# Shaping a nanobody against a fatty acid-binding protein

The surface covered by this nanobody combines a helical region with neighbouring loops and strands, and it mixes nonpolar side chains with polar and charged ones. It belongs to an amniote fatty acid-binding protein 9-like protein, of which the sequence shown may be a single domain. Every structure and effect described here is computed, and none rests on a binding measurement.

Target: MVEPFLGTWKLVSSENFEDYMKELGVDTAARSVAGLQKPSITISADGDMVRITTESPLINTEICFKLGEEFDETTADNRKVESIVTLEGGSMIHTQKWLGKETTIKRKIVNGKMVVECTMNHIVSTRIYEKV

Starting nanobody: DVQLVESGGGLVQPGGSLRLSCAYSGSVFNLDSMDWYRQAPGKERELVAGISDFNYAKADSTNYADSVKGRFTISRDSAKNTVYLQMNSLKPEDTAVYYCNADSKPFGVEFDYWGQGTQVTVSS

A model of the two together, with the target as the first chain:
Amino acid sequence: MVEPFLGTWKLVSSENFEDYMKELGVDTAARSVAGLQKPSITISADGDMVRITTESPLINTEICFKLGEEFDETTADNRKVESIVTLEGGSMIHTQKWLGKETTIKRKIVNGKMVVECTMNHIVSTRIYEKV
Amino acid sequence: DVQLVESGGGLVQPGGSLRLSCAYSGSVFNLDSMDWYRQAPGKERELVAGISDFNYAKADSTNYADSVKGRFTISRDSAKNTVYLQMNSLKPEDTAVYYCNADSKPFGVEFDYWGQGTQVTVSS
């Protein structure tokens, strides 16, 4: 069920995001800029279409998808990937594949907060959002 | 984080040919384009040829300045991490320092990478 994820969320904590971005191949200056951003994420649904928008002064992205269906995505860090989003055990799992590589963004609700785990190879970043 | 090194420049007679090479390395997974520029003495640096969507899995999208169309060809060999500029039917006005350039815009931050340049001189 996507209902627990719906709404607007603000970043309140971030761990290990620098190392995650480095593993994605993001340049040093870009990592510094991204690390300073405190984005808001809005998740909405209309029928079987889910929309996730990310907003900050420098970063504005939007993806629209149906659960279980692959879609093309240009990521905030400028990768062109094939993506799929699924629900598994109450978690929303977003898998991105490009150039033979893979990263996973797992979203779950814990005590009313959205916990986002970004995994690339053996690097894990945890970012926590609160509902506004 | 991205390094670009040009080679293959030199002196050539009008009508001759040269092939320039640009070896690239580093954080190259999110590059938008790789391009060749040139700068003649006393002139502004100008685009010569480019490859768009450099790290997309699809075929390269190439473009050329009008002054070099039909004479120059940009290509790449991803196994060797190298971009080439084949220059045929060279003219004295092609004399310049040729630079390899790459760019990307991760998180809205523009990155612009340049090599040191290689001299091409077309002269009898």

Residues are numbered sequentially along each chain, without an antibody numbering scheme, and CDR1, CDR2 and CDR3 are the nanobody's binding loops. All substitutions are in the nanobody. Each design is made from, and compared with, the working design, meaning the best so far.

## Phe107 to Val

Phe107 in CDR3 lies against target Met21, Val26, Ala30, Ala34, Ile59, Ala76 and Asp77, and forms a backbone-to-backbone hydrogen bond with Ala76. With Val in place, predicted binding falls sharply. The model cannot position the nanobody reliably, probably because Val is too short to fill this largely nonpolar pocket. Phe stays.

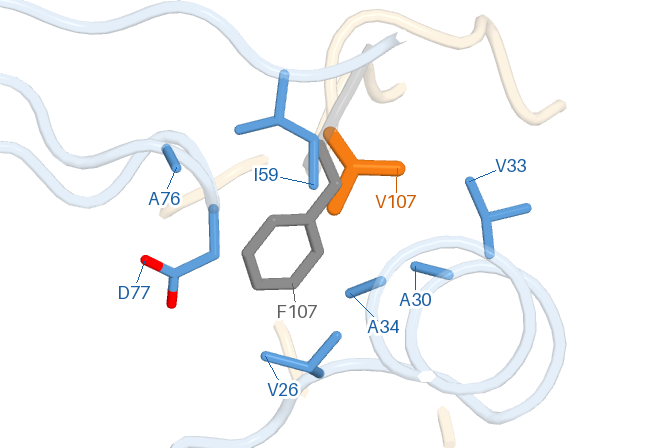
Phe107 to Val near target Val26, Ala34, Ile59 and Ala76, with the old side chain gray, the new one orange and target residues blue. Each close-up shows one of several predicted models, with close polar atoms joined by dashes; the text counts only contacts that most of the models share.

## Lys105 to Val

Lys105 in CDR3 only grazes target Asn78. The Val variant does essentially nothing to predicted binding. Val makes the same glancing contact, which suggests that the Lys charge contributes little. The working design is unchanged.

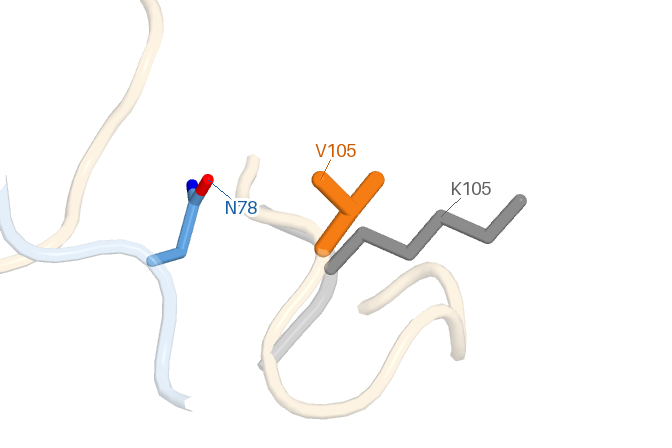
Lys105 to Val beside target Asn78.

## Asp32 to Leu

Asp32 in CDR1 hydrogen bonds to target Asn78. Replacing it with Leu probably makes a worse binder. Leu rests against Asn78 but has no polar side-chain atoms to bond with it. Nanobody Ser104 and the backbone of Asn30 also lose their hydrogen bonds to Asn78, although Asn55 gains one to its backbone. The likely cost is a disrupted polar network, and Asp is kept.

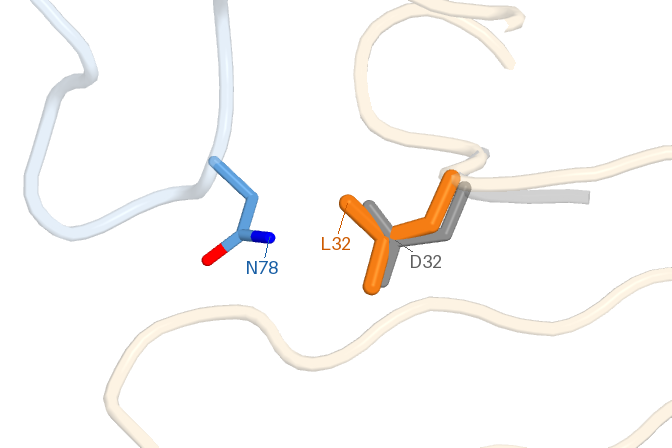
Asp32 to Leu beside target Asn78.

## Asp32 to Asn and Asp53 to Lys

Asp32 bonds to target Asn78, while Asp53 in CDR2 forms a salt bridge with target Lys80. With Asn and Lys at these positions, the modelled association seems to deteriorate. Asn32 preserves the hydrogen bond, but Lys53 finds no lasting partner. Placing a positive charge near Lys80 is a plausible cause, though the two effects cannot be separated. Neither substitution is kept.

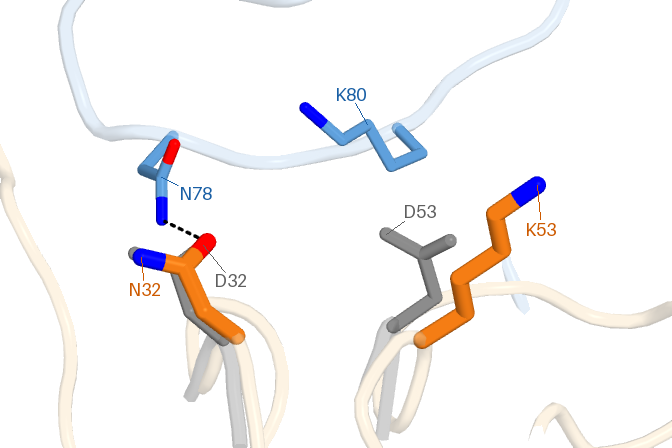
Asp32 to Asn and Asp53 to Lys, with target Asn78 and Lys80.

## Phe107 to Leu

Phe107 occupies the pocket between the target's helical region and Ala76. With Leu in place, predicted binding falls, and no dependable arrangement of the complex emerges. Since both Leu and Val are nonpolar, the pocket appears to need more than hydrophobicity, perhaps the size and flat shape of the ring. Phe remains.

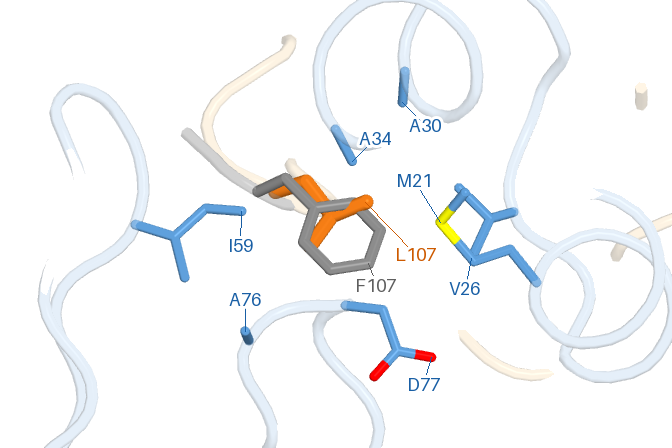
Phe107 to Leu among target Met21, Val26, Ala34, Ile59 and Ala76.

## Lys105 to Leu

Lys105 sits at the fringe of the interface, brushing target Asn78. The predicted effect of Leu is to reduce binding relative to the working design. Leu lightly touches target Ala76 and Asn78, and nanobody Asn55 gains contacts with Asn78 and Lys80. These changes do not explain the decline. Lys is retained.

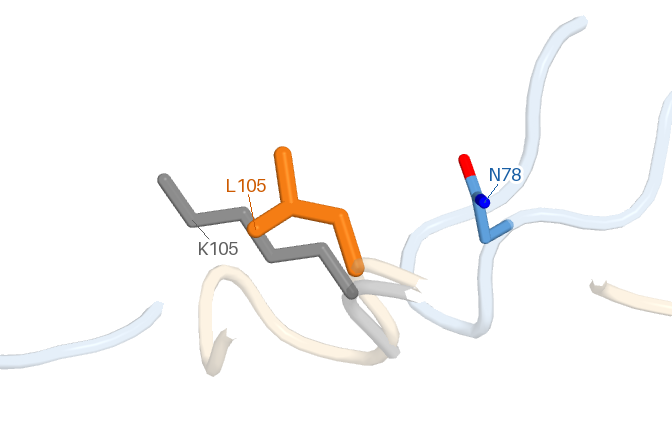
Lys105 to Leu beside target Asn78.

## Phe111 to Val

Phe111 in CDR3 lies against target Asp27, Ala29 and Ala30. The Val variant is predicted to be a much better binder, and it becomes the working design.

Of those partners, Val keeps only Asp27, and Phe107 gives up target Ala30 and Ile59. Elsewhere, nanobody Phe29 reaches target Leu99, while Asn55 bonds to the backbone of target Asn78 and leans on Lys80. Removing the bulky ring may let the nanobody settle more favorably, although the Asn55 contacts also appear in poorer designs and cannot be the whole explanation.

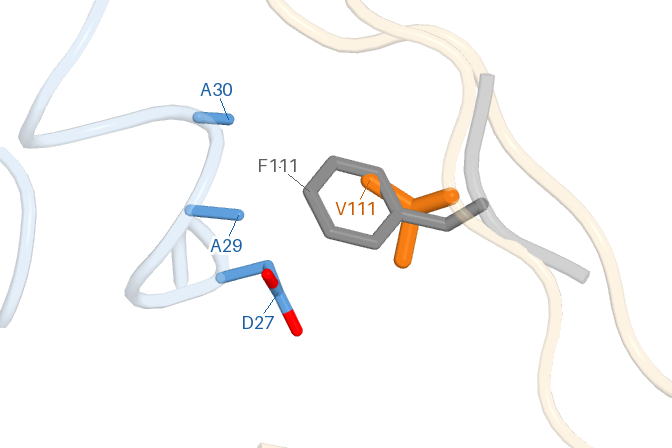
Phe111 to Val, with target Asp27, Ala29 and Ala30.

## Phe29 to Ile and Asp53 to Tyr

Phe29 in CDR1 now rests on target Trp98, Leu99 and Lys101, and Asp53 pairs with target Lys80. With Ile and Tyr, the modelled association seems to deteriorate greatly. Ile29 only skims Leu99, Tyr53 makes no persistent contact, and Asn55 loses its bond to target Asn78. The loss of aromatic packing, of the salt bridge or of both could be responsible. The pair is discarded.

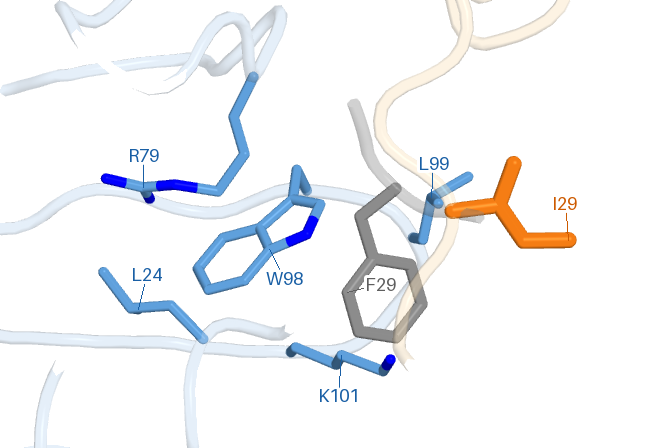
Phe29 to Ile near target Trp98, Leu99 and Lys101.

## Asn30 to Gln and Ser104 to Gly

Asn30 in CDR1 hydrogen bonds to the backbone of target Asp77, and both touches Asn78 and bonds to it through its own backbone. Ser104 in CDR3 also bonds to Asn78. With Gln and Gly in place, predicted binding rises, and both are carried into the working design.

Gln30 keeps the backbone bond to Asn78, lies against target Val26 and Asp77, and hydrogen bonds to Asp77 and the backbone of Leu24. Gly104 gives up the Ser hydrogen bond. The extra methylene of Gln plausibly lets it bridge two parts of the target, but this design cannot divide the credit between the substitutions.

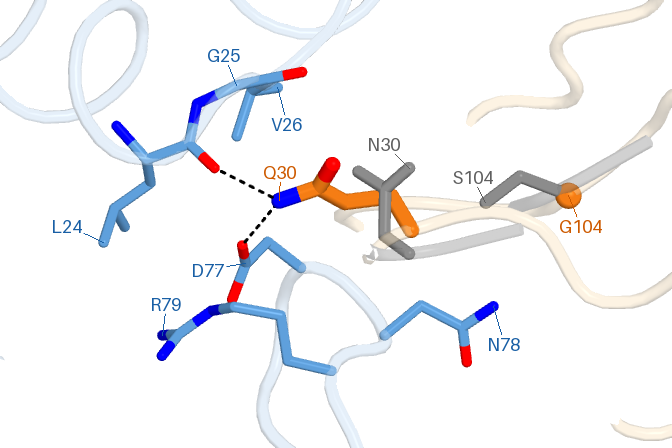
Asn30 to Gln and Ser104 to Gly, with target Leu24, Val26, Asp77 and Asn78.

## Lys105 to Thr

Lys105 still makes only slight contact with target Asn78. Relative to the working design, Thr leaves predicted binding about where it was. It grazes target Ala76 and Asn78, and Gln30 picks up target Arg79. Position 105 appears to offer little grip with any side chain tried, and Lys stays.

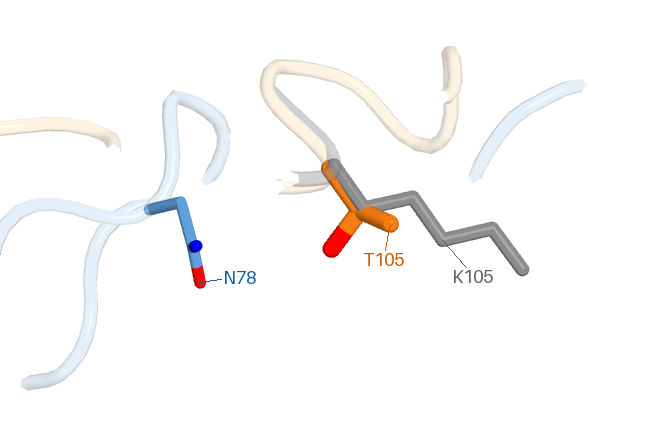
Lys105 to Thr beside target Asn78.

## Gly104 to Leu

Gly104 has no side chain and lies just within reach of target Asn78. Leu here probably gives a far worse binder. It adds no substantial contact, while nanobody Asp32 and Asn55 lose their bonds to Asn78 and Ala57 leaves target Leu99. Asp32 pairs with target Lys80 instead. A large side chain seems to displace the network around Asn78, where Ser and Gly both fit. Gly is kept.

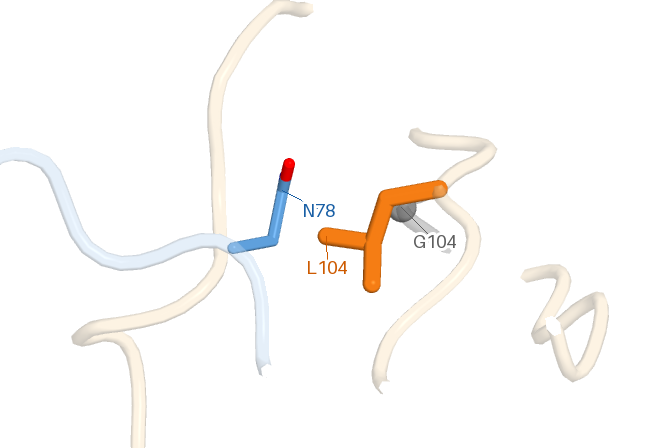
Gly104 to Leu beside target Asn78.

## Asn55 to Trp and Phe107 to Val

Asn55 in CDR2 bonds to the backbone of target Asn78 and touches Lys80, while Phe107 contacts target Met21, Val26, Ala34, Ala76 and Asp77. With Trp and Val, the modelled association seems to deteriorate severely, and the nanobody's placement becomes uncertain. Val107 alone was very damaging earlier, so little can be inferred about Trp55. The working design stands.

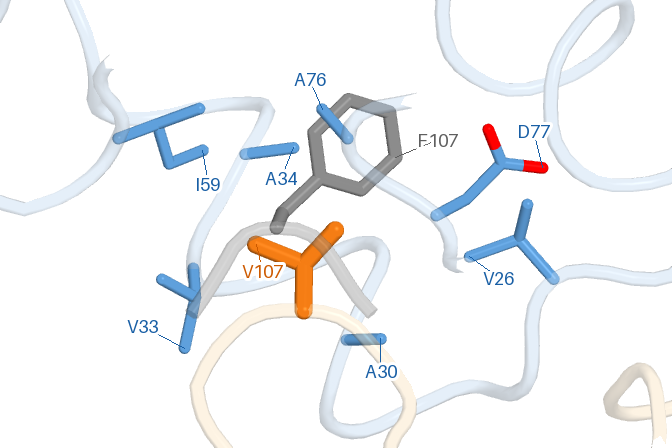
Phe107 to Val near target Val26, Ala34, Ala76 and Asp77.

## Phe107 to Arg and Val111 to His

Phe107 fills its nonpolar pocket, and Val111 touches target Asp27. With Arg and His in place, predicted binding falls steeply, and the model yields no trustworthy complex. Burying a charged group among nonpolar residues is generally costly, which makes Arg a likely cause, though His may contribute. Neither is adopted.

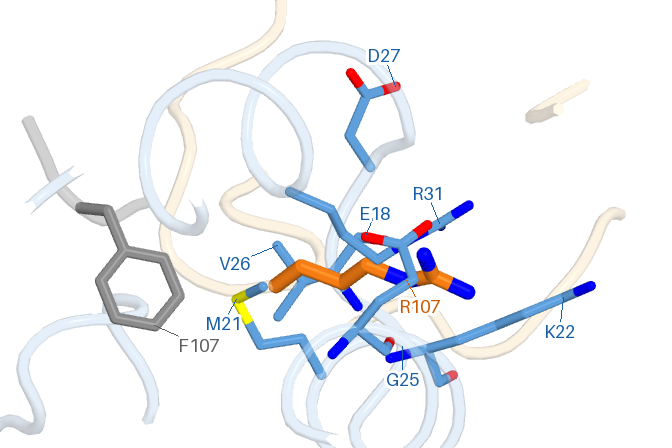
Phe107 to Arg, with the variant laid onto the earlier design's pose near target Met21, Val26, Asp27 and Arg31.

## Gln30 to Ser

Gln30 spans target Leu24, Val26, Asp77 and Asn78. What the Ser variant does to predicted binding is reduce it. Ser bonds to the backbone of Asp77 and keeps its own backbone bond to Asn78, but it no longer reaches Leu24 or Val26. Side-chain length therefore seems to matter, and Gln remains.

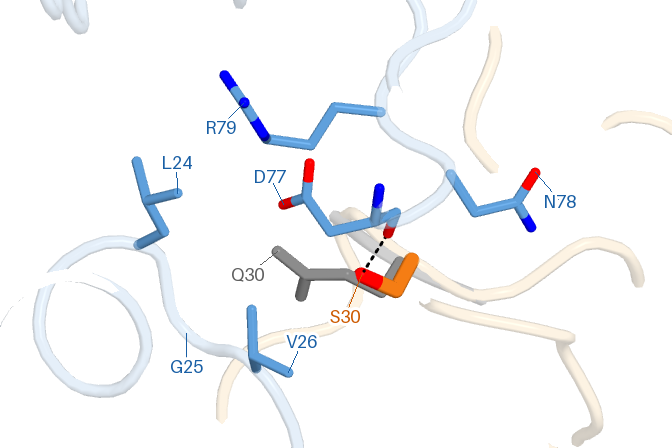
Gln30 to Ser, with target Leu24, Val26, Asp77 and Asn78.

## Leu31 to Pro and Pro106 to Ser

Leu31 in CDR1 has marginal contact with target Asn78, and Pro106 in CDR3 sits against target Ala30 and Asp77. Changing them to Pro and Ser probably makes a much worse binder. No convincing complex is available to inspect. Proline restricts the backbone, so adding one to CDR1 or removing one beside Phe107 could reshape a binding loop. Both substitutions are dropped.

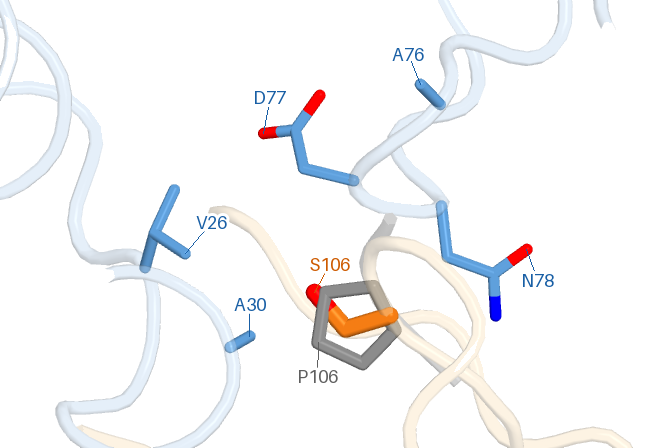
Pro106 to Ser near target Ala30, Ala76 and Asp77.

## Gln30 to Phe

The Gln30 side chain hydrogen bonds to target Asp77 and the backbone of Leu24. With Phe, the modelled association seems to weaken. The ring meets target Gly25, Asp27 and Asn78, and the backbone bond to Asn78 survives, but the side-chain hydrogen bonds are gone. Together with the Ser result, this suggests that the position needs both reach and a polar tip. Gln is retained.

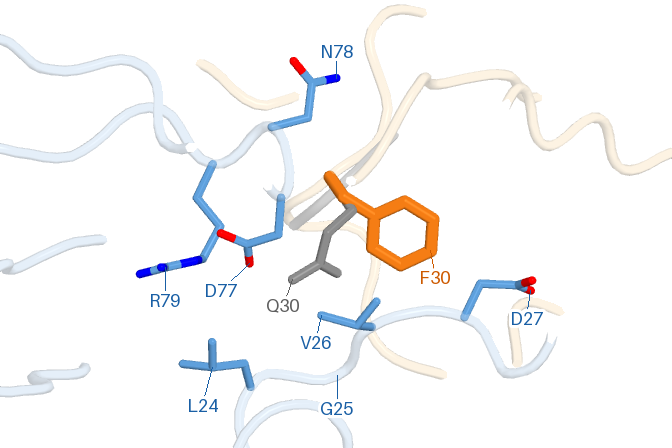
Gln30 to Phe, with target Leu24, Gly25, Asp27, Asp77 and Asn78.

## Asn55 to Tyr and Pro106 to Phe

Asn55 engages target Asn78 and Lys80, and Pro106 touches target Ala30 and Asp77. With Tyr and Phe in place, predicted binding falls a long way. Phe106 extends its contacts to target Val26 and Asp27, but Tyr55 holds no stable contact. Gln30 shifts its packing from target Val26 and Asp77 toward Asn78 and Arg79, and Ala57 loses target Leu99. Either ring may disturb the fit, and neither is kept.

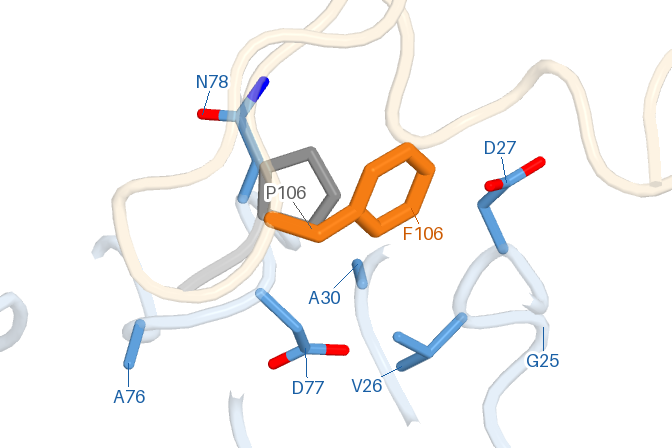
Pro106 to Phe near target Val26, Asp27, Ala30 and Asp77.

## Gln30 to Asn and Val109 to Leu

Gln30 links target Leu24 and Val26 with Asp77 and Asn78, while Val109 in CDR3 rests on target Ala30 and Val33. This variant is predicted to reduce binding greatly. Asn30 still bonds to Asp77 and Asn78 but loses Leu24 and Val26, and Leu109 trades Val33 for target Ala29.

Contacts gained elsewhere do not compensate: Asp53 with target Lys80, Tyr56 with target Glu82, and Phe107 with target Ile59. The shorter reach of Asn fits the Ser result, but Leu109 may share the blame. The working design is unchanged.

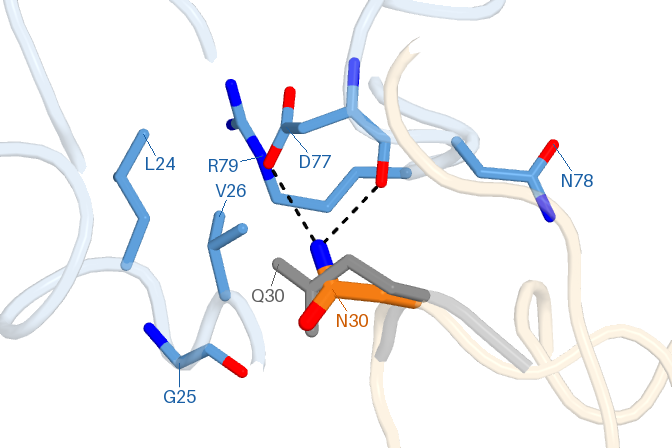
Gln30 to Asn, with target Leu24, Val26, Asp77 and Asn78.

## What the predictions favor for this target

The best design carries Asn30 to Gln, Ser104 to Gly and Phe111 to Val. It is predicted to bind far better than the starting nanobody, and its interface is modelled with confidence.

Final nanobody: DVQLVESGGGLVQPGGSLRLSCAYSGSVFQLDSMDWYRQAPGKERELVAGISDFNYAKADSTNYADSVKGRFTISRDSAKNTVYLQMNSLKPEDTAVYYCNADGKPFGVEVDYWGQGTQVTVSS

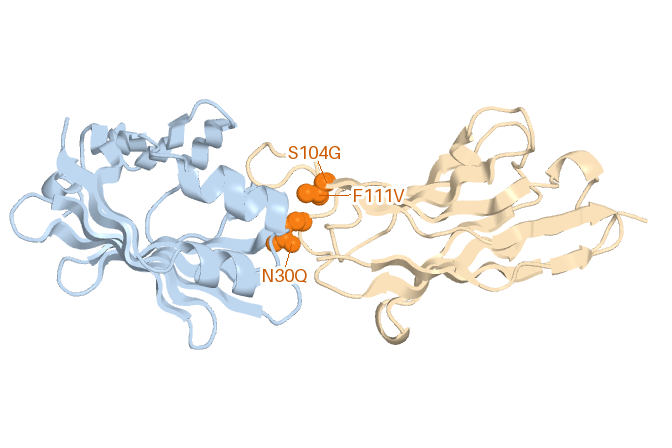
The final complex, with the target pale blue, the nanobody pale orange and the side chains that differ from the start as orange spheres.

The predictions favor an aromatic anchor, Phe107, in the pocket formed by target Met21, Val26, Ala34 and Ala76. Smaller aliphatic side chains fare poorly there. Nearby, the compact Val111 is preferred to Phe, despite touching less of the target. Pro106 and Val109 cover the adjacent helix and Phe29 covers target Trp98, Leu99 and Lys101. These three are prudent to keep, though each was changed only alongside another residue.

Around target Asp77 and Asn78, the models favor polar partners: a long amide at nanobody position 30 that also reaches target Leu24, with hydrogen bonding from Asp32 and Asn55. Position 104 should stay small, apparently to leave this network room. Position 105 tolerates Lys, Val or Thr but does less well with Leu.

The changes to avoid are shrinking the anchor, crowding target Asn78, and replacing its hydrogen-bonding partners at positions 30 and 32 with nonpolar side chains. On this surface, added contact is a poor guide to predicted binding unless the anchor and the polar network stay intact.